The target is actin-depolymerizing factor 1 from Petunia hybrida.

Target sequence: MANAASGMAVHDDCKLRFLELKAKRTHRFIVYKIEEKQKQVVVEKIGEPTESYEDFAASLPENECRYAVYDFDFVTAENCQKSRIFFIAWCPDTARVRSKMIYASSKDRFKRELDGIQVELQACDPTEMGLDVIQSRAN

Starting nanobody, numbered sequentially along the chain: EVQLVESGGGLVQPGRSLTLSCAASGFPVSTMLLGWYRQAPGKQRELVAAIEGDGIEYADSVKGRFTISRDNAKNSIYLQMNSLRPEDTALYYCAALDGSVLSLYWGQGTQVTVSS

Here is the predicted structure of the unmutated complex.
């Protein structure tokens, strides 16, 4: 009995914008937020393809939880251009106790709506989602 | 191996009190974020109360009536439920957060029924 029965609903825009990121590559990242009053996950912010990983990281609130997806482009040791779609669960230690629980209980249901995630990352502080971590997980 | 075992549920009349217990094994409750969820028939499971260190938070619907507490020596958490109402009827679950992977460990649940 995993988190499926306990998770927040997923607003239709979450899947729609993810499909745009995956299929059309029109977004570098998407930041998602749980709207507790509406009992659902919603799109909060969309990053343009020209934004950097640093721009993405700066868009995450210091003391609030978020989910995010990031379309990471890199070059392999064999000099091949590749990309990986990361799912990032941002749950900083300074977030409210209630928020950490709610994001934990909603994660699996939300991920099921996003077909094509290749790497999953959990971060409780900025060092756990540093560019070095992203690069090591992409290969 | 992490296990959570709830107890203390039952049938009570409106306005009465009940205490739920959750015994944990495989980890110390002092180091974890733990909470109580409840699920009424046909409804979404909702977080009722949570505790991490000195931080305690409640759902608005139970604030002032329910109290979560922790006993490190018995490695348990509790939910003291006062002034119970019929809408508090639900299956109550203990949950613990594994912060390293943002997932929950769940107990099997204990039924609370509030009716005349």
């Amino acid at each position: 009995m995993a988190n499926a029965a306990s998770g927040m609903a997923v607003h239709d825009d979450c899947k729609l914008r993810f499909l745009e990121l995956k299929a059309k590559r029109t977004h570098r990242f998407i930041v998602y937020k749980i709207e507790e009053k509406q009992k659902q996950v919603v799109v909060e912010k969309i990053g343009e393809p020209t934004e950097s990983y640093e721009d993405f990281a700066a868009s995450l609130p210091e003391n609030e939880c978020r989910y995010a997806v990031y379309d990471f482009d890199f070059v392999t040791a064999e000099n091949c251009q590749k990309s990986r779609i990361f799912f990032i669960a941002w749950c900083p230690d300074t977030a409210r106790v209630r928020s950490k629980m709610i994001y934990a209980s909603s994660k699996d249901r939300f991920k099921r709506e996003l077909d094509g995630i290749q790497v999953e990352l959990q971060a409780c502080d900025p060092t756990e989602m540093g560019l070095d971590v992203i690069q090591s997980r992409a290969n | 191996e992490v296990q959570l075992v709830e107890s203390g549920g039952g049938l009570v009349q409106p306005g009465r009190s009940l205490t739920l217990s959750c015994a944990a094994s495989g980890f110390p409750v002092s180091t974890m974020l733990l909470g109580w969820y409840r699920q009424a028939p046909g409804k979404q499971r909702e977080l009722v109360a949570a505790i991490e260190g000195d931080g305690i938070e409640y759902a608005d619907s139970v604030k002032g009536r329910f109290t979560i507490s922790r006993d490190n020596a018995k490695n348990s958490i509790y939910l003291q439920m006062n002034s119970l109402r019929p809408e508090d009827t639900a299956l109550y679950y203990c949950a613990a957060l594994d912060g390293s992977v943002l997932s929950l460990y769940w107990g099997q649940g204990t039924q609370v029924t509030v009716s005349s």

All structures and binding effects described here are computed predictions, not laboratory measurements.

Does pairing p.Gly99Phe with p.Leu102Phe, both in the binder's CDR3 loop, damage the interface? No, it is predicted to benefit binding. Like the leucine before it, Phe102 lies against target Cys91, Tyr103, Ala104 and Gln122 and makes a backbone hydrogen bond to target Lys107. It also reaches target Ala89, so the ring may fill this largely nonpolar patch more fully. Binder Phe99 only grazes target Gln122, though the round cannot separate the two edits. Both enter the baseline, the best design so far.

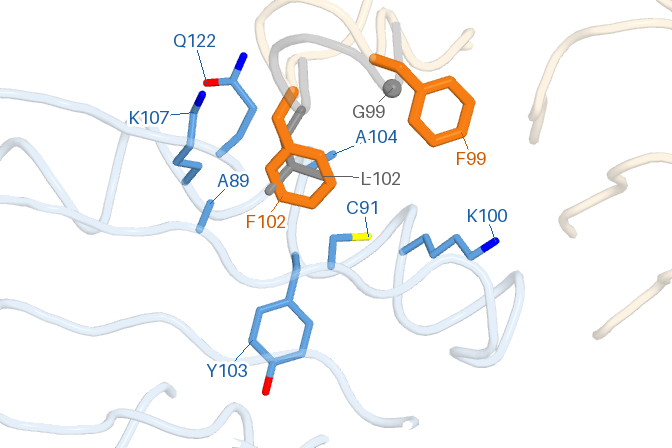
The edits p.Leu102Phe and p.Gly99Phe, with old side chains in gray, new ones in orange, and target residues including Ala89, Cys91 and Tyr103 in blue. These views use one predicted model apiece and draw its polar contacts as dashes; only those that persist from model to model count as bonds in the text.

Is the effect of p.Glu52Arg, in CDR2, on affinity positive, negative or null? About null, as modelled. Binder Glu52 rests on target Val97 and forms a salt bridge with target Lys100, whereas arginine puts a positive charge beside that lysine. This looks unfavorable, and the contacts do not explain why it costs so little. The baseline keeps Glu52.

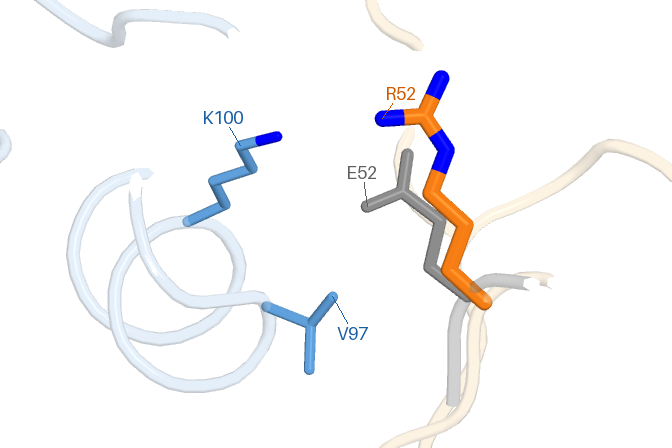
The edit p.Glu52Arg with target Val97 and Lys100.

If a variant with p.Gly55Ala in CDR2 and p.Val101Ile in CDR3 were built, would it beat the baseline? Yes, it is expected to bind better. Binder Gly55 hardly reaches target Val97, but alanine's methyl group settles against it, and binder Glu57 gains contact there too. Binder Ile101 keeps valine's backbone hydrogen bond to target Lys107. Better cover for the hydrophobic Val97 is a plausible reason, although neither edit is tested alone. Both carry forward.

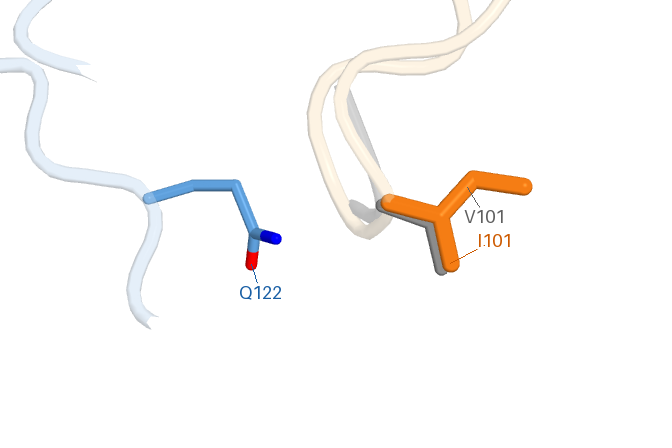
The edit p.Val101Ile with target Gln122.

What is the expected binding outcome of p.Phe99Met in CDR3? Probably a slight improvement. In the current baseline, binder Phe99 leans on target Lys100 and Cys124. Methionine trades that packing for a backbone hydrogen bond to target Gln122, while binder Leu97 gains contact with target Lys100 and Met101. The more flexible side chain may let the loop sit a little better. Met99 joins the baseline.

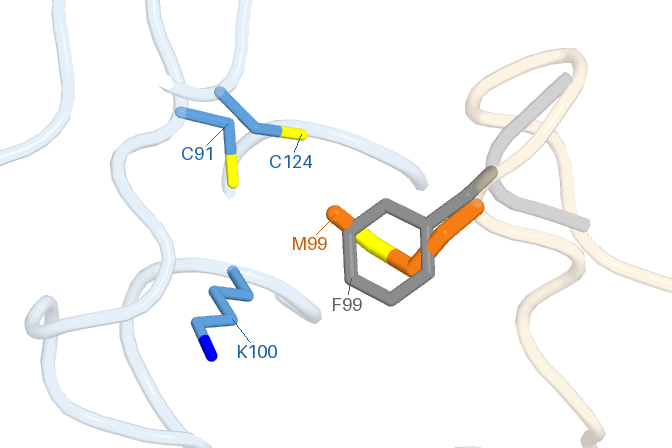
The edit p.Phe99Met with target Cys91, Lys100 and Cys124.

Would p.Ile101Val with p.Phe102Leu, restoring two original CDR3 residues, make a stronger or a weaker candidate? Weaker, the prediction says. Both positions keep their backbone hydrogen bonds to target Lys107. Leucine, however, packs only against target Cys91 and Ala104, giving up the ring's packing with Ala89, Tyr103, Lys107 and Gln122. That smaller footprint may contribute, as may the shorter side chain at binder position 101. Neither edit is kept.

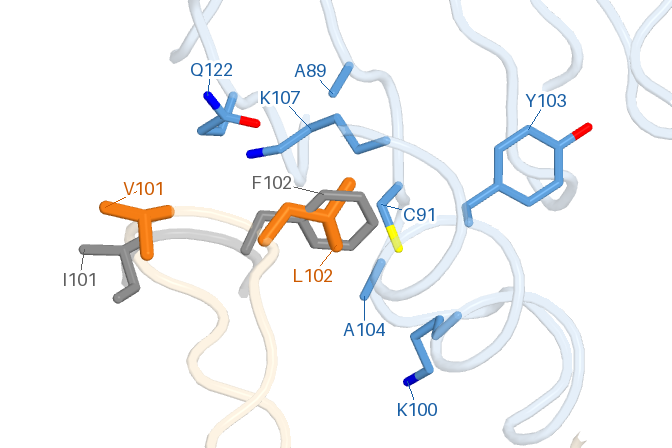
The edits p.Phe102Leu and p.Ile101Val with target residues including Ala89, Cys91, Tyr103 and Lys107.

Does p.Glu52Arg harm the interface when made on this newer baseline? No, predicted binding holds. Once again, the salt bridge to target Lys100 gives way to neighboring positive charges, and binder position 52 stops packing against target Val97. Binder Ala55 picks up contact with that valine, which might offer some compensation. The baseline stays as it is.

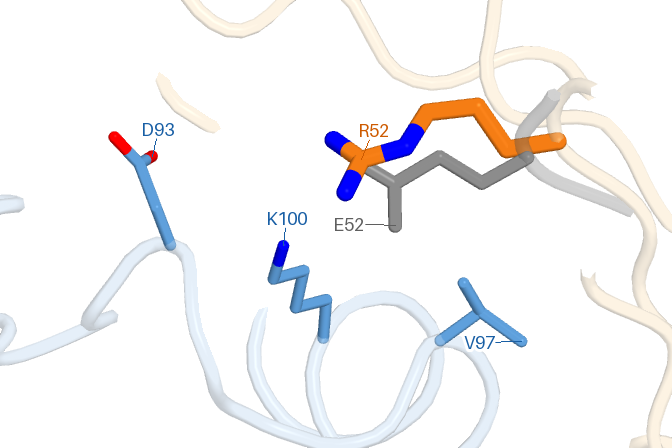
The edit p.Glu52Arg with target Asp93, Val97 and Lys100.

Is the combined effect of p.Met32Gln in CDR1 and p.Phe102Leu in CDR3 positive, negative or null? Roughly null for computed affinity. Binder position 32 has no lasting contact with the target in either form. Leu102 touches target Cys91, Ala104 and Lys107 but loses Ala89, Tyr103 and Gln122. Losing the ring is therefore not always costly, and the contacts do not settle why this pair fares better than leucine paired with binder Val101. Neither edit is adopted.

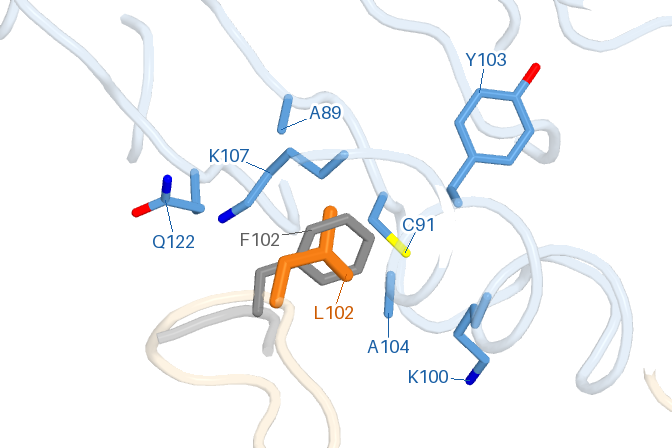
The edit p.Phe102Leu with target residues including Cys91, Ala104 and Lys107.

Would a design carrying p.Ala55Met in CDR2 and p.Ala95Asn at the base of CDR3 outdo the baseline? Probably not; its predicted binding falls short. Binder Met55 only brushes target Val97, as alanine does in this baseline. Binder Asn95 presses against target Met101, which alanine scarcely reaches. A polar amide may be a poor partner for that greasy side chain, and binder Met99 also loses its hydrogen bond to target Gln122. Either edit could be responsible, and both are dropped.

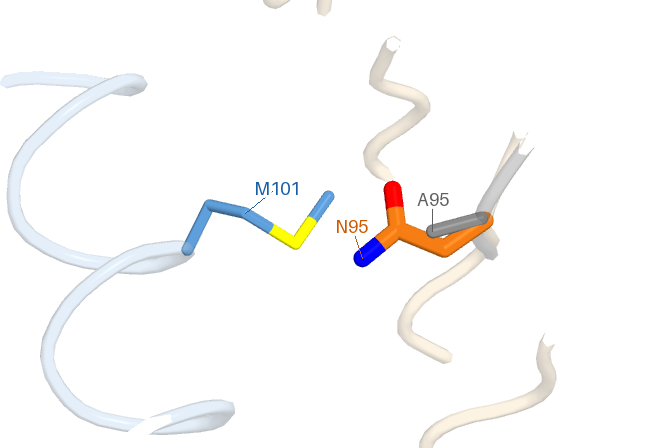
The edit p.Ala95Asn with target Met101.

What should we expect from p.Ala50Tyr in CDR2 together with p.Leu104Gln in CDR3? A large fall in predicted binding. Binder Ala50 touches just target Val97, while the much bigger tyrosine extends to Arg98 and Met101. Binder Gln104 still meets target Ala104 and Ser105 but loses leucine's contact with Met101. In the binder's framework, Tyr37 loses both its packing against target Met101 and its hydrogen bond to Ser105. Added bulk, added polarity or both seem to upset the hydrophobic center of the interface. The baseline stands.

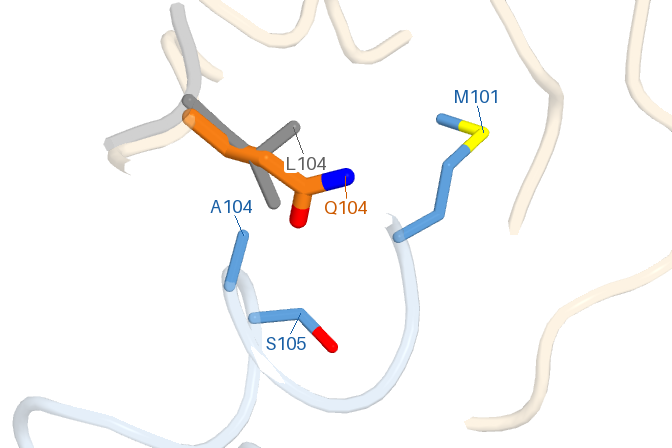
The edit p.Leu104Gln with target Met101, Ala104 and Ser105.

Do p.Asp54Gly in CDR2 and p.Met99Arg in CDR3 give a stronger or a weaker binder? Neither; it is modelled as about equivalent. Binder position 54 makes no stable target contact before or after. Arg99 keeps methionine's backbone hydrogen bond to target Gln122, and a main-chain interaction can plausibly survive a change of side chain. The baseline retains Asp54 and Met99.

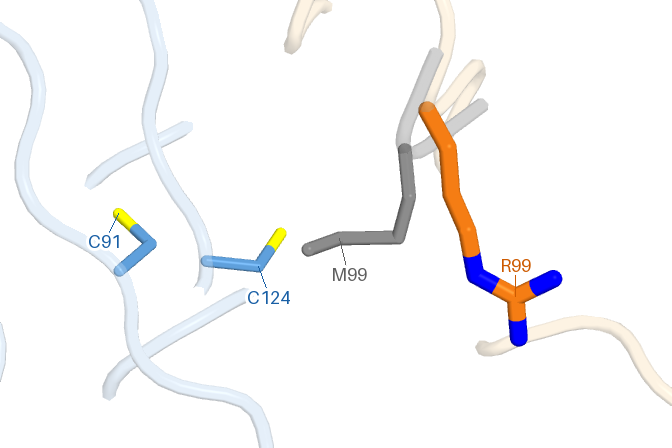
The edit p.Met99Arg with target Cys91 and Cys124.

Does the interface suffer from p.Glu57Asp in CDR2 plus p.Ile101Ser in CDR3? No, binding is predicted to hold. The shorter Asp57 preserves the salt bridge to target Arg96, the packing against Val97 and Arg98, and the hydrogen bond to Arg98's backbone, so either acid appears to suit this basic patch. Binder Ser101 and Phe102 both lose their backbone hydrogen bonds to target Lys107. New contacts between binder Arg45 and the target's N-terminus may offset that. The baseline is unchanged.

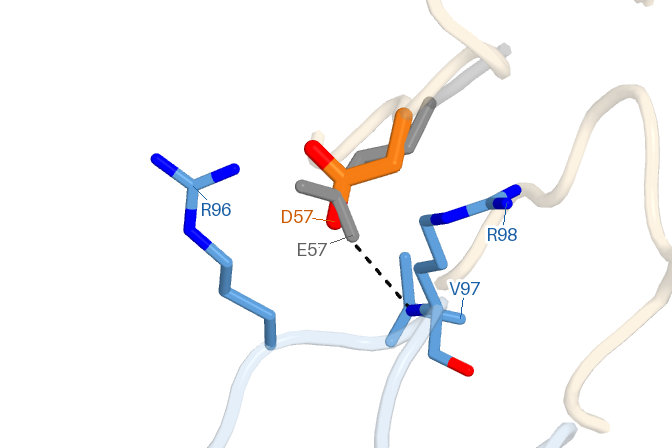
The edit p.Glu57Asp with target Arg96, Val97 and Arg98.

Do p.Leu34Val in CDR1 and p.Glu52Arg in CDR2 move affinity up, down or not at all? Hardly at all, by the prediction. Binder position 34 only skims target Met101 with either side chain. Arg52 again replaces the salt bridge to target Lys100 with a like charge, reinforcing the impression that this bridge contributes little. Neither edit carries forward.

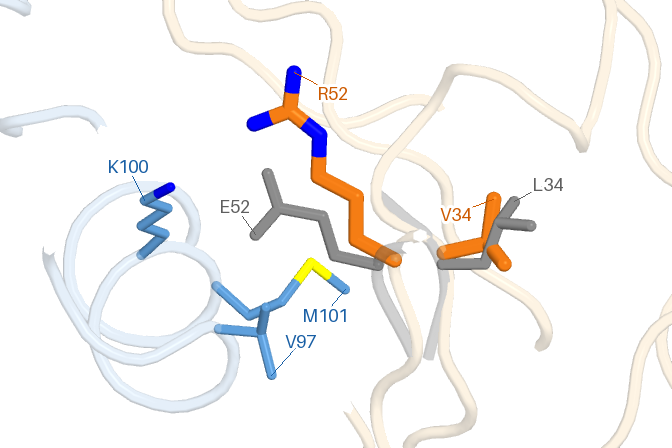
The edits p.Glu52Arg and p.Leu34Val with target Val97, Lys100 and Met101.

Assuming p.Met99Val and p.Phe102Ile were built into CDR3, would the variant beat the baseline? Probably not; it is expected to bind less well. Binder Val99 loses the backbone hydrogen bond to target Gln122 and only just reaches Cys124. Binder Ile102 keeps Gln122 alone out of the ring's broad set of target contacts, and the hydrogen bond to Lys107 goes too. Both new side chains branch close to the backbone, which may fit this loop poorly, but their effects cannot be separated. Both are discarded.

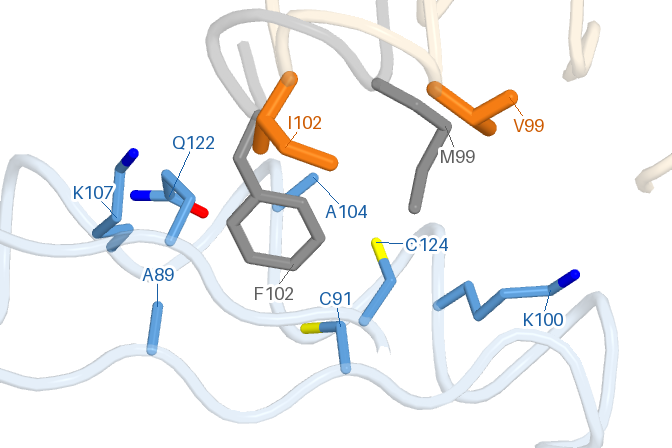
The edits p.Phe102Ile and p.Met99Val with target residues including Cys91, Lys107, Gln122 and Cys124.

What is the expected outcome of p.Met99Phe with p.Ile101Val in CDR3? Probably unchanged binding. Binder Phe99 exchanges the hydrogen bond to target Gln122 for packing against Lys100, and binder Val101 keeps the backbone bond to target Lys107. This fits with methionine's earlier advantage being slight, and suggests that isoleucine's extra carbon matters little here. The baseline keeps Met99 and Ile101.

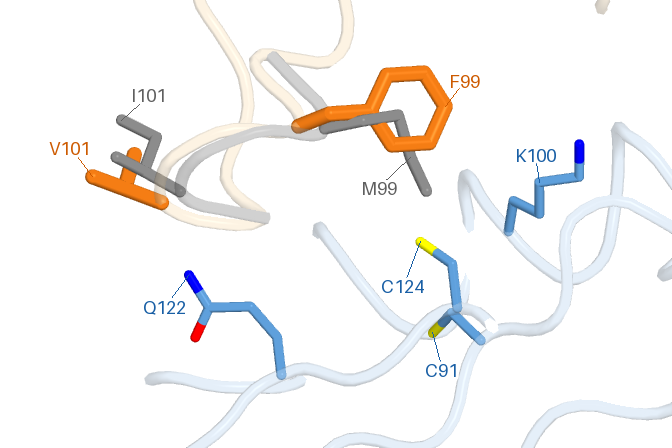
The edits p.Met99Phe and p.Ile101Val with target Cys91, Lys100, Gln122 and Cys124.

The best design overall is the baseline set in round four, which differs from the start by p.Gly55Ala, p.Gly99Met, p.Val101Ile and p.Leu102Phe. It is predicted to bind far better than the starting nanobody, and its interface is modelled with confidence.

Final sequence: EVQLVESGGGLVQPGRSLTLSCAASGFPVSTMLLGWYRQAPGKQRELVAAIEGDAIEYADSVKGRFTISRDNAKNSIYLQMNSLRPEDTALYYCAALDMSIFSLYWGQGTQVTVSS

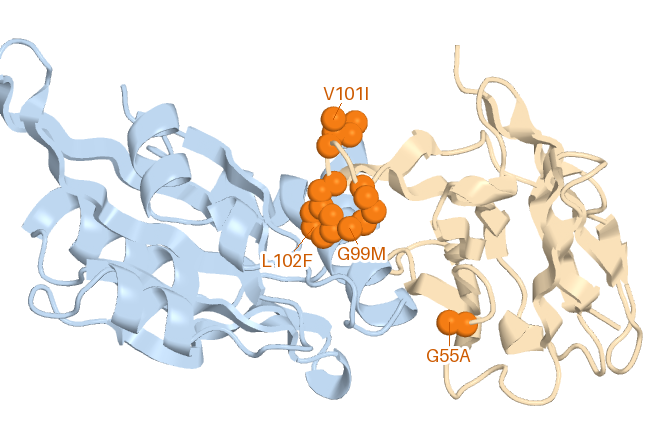
The whole final complex, with the target in pale blue, the binder in pale orange and the side chains that differ from the start as orange spheres.

The predictions favor a binder that covers the target helix running from Val97 to Lys107 with closely fitting, mostly hydrophobic side chains. Binder Tyr37, Leu47, Leu97 and Leu104 surround target Met101, with Tyr37 also hydrogen bonding to Ser105, while binder Leu33 and Ala50 cover target Val97. Around this core, the favored design keeps alanine at binder positions 50, 55 and 95 and leucine at 104. The pairing to avoid most is a bulky Tyr50 with a polar Gln104, and Met55 with Asn95 is also unfavorable.

In CDR3, the predictions lean toward phenylalanine at 102, spanning the target helix and nearby Ala89, Cys91 and Gln122, although leucine is tolerated in one pairing. Methionine has a slight edge over phenylalanine at binder position 99, and position 101 appears permissive, but binder Val99 with Ile102, or Val101 with Leu102, weakens predicted binding. In CDR2, either acidic residue at 57 pairs with target Arg96, while reversing the charge at 52 makes little computed difference. On this evidence, a snug nonpolar fit around the helix deserves more care than the salt bridge to target Lys100.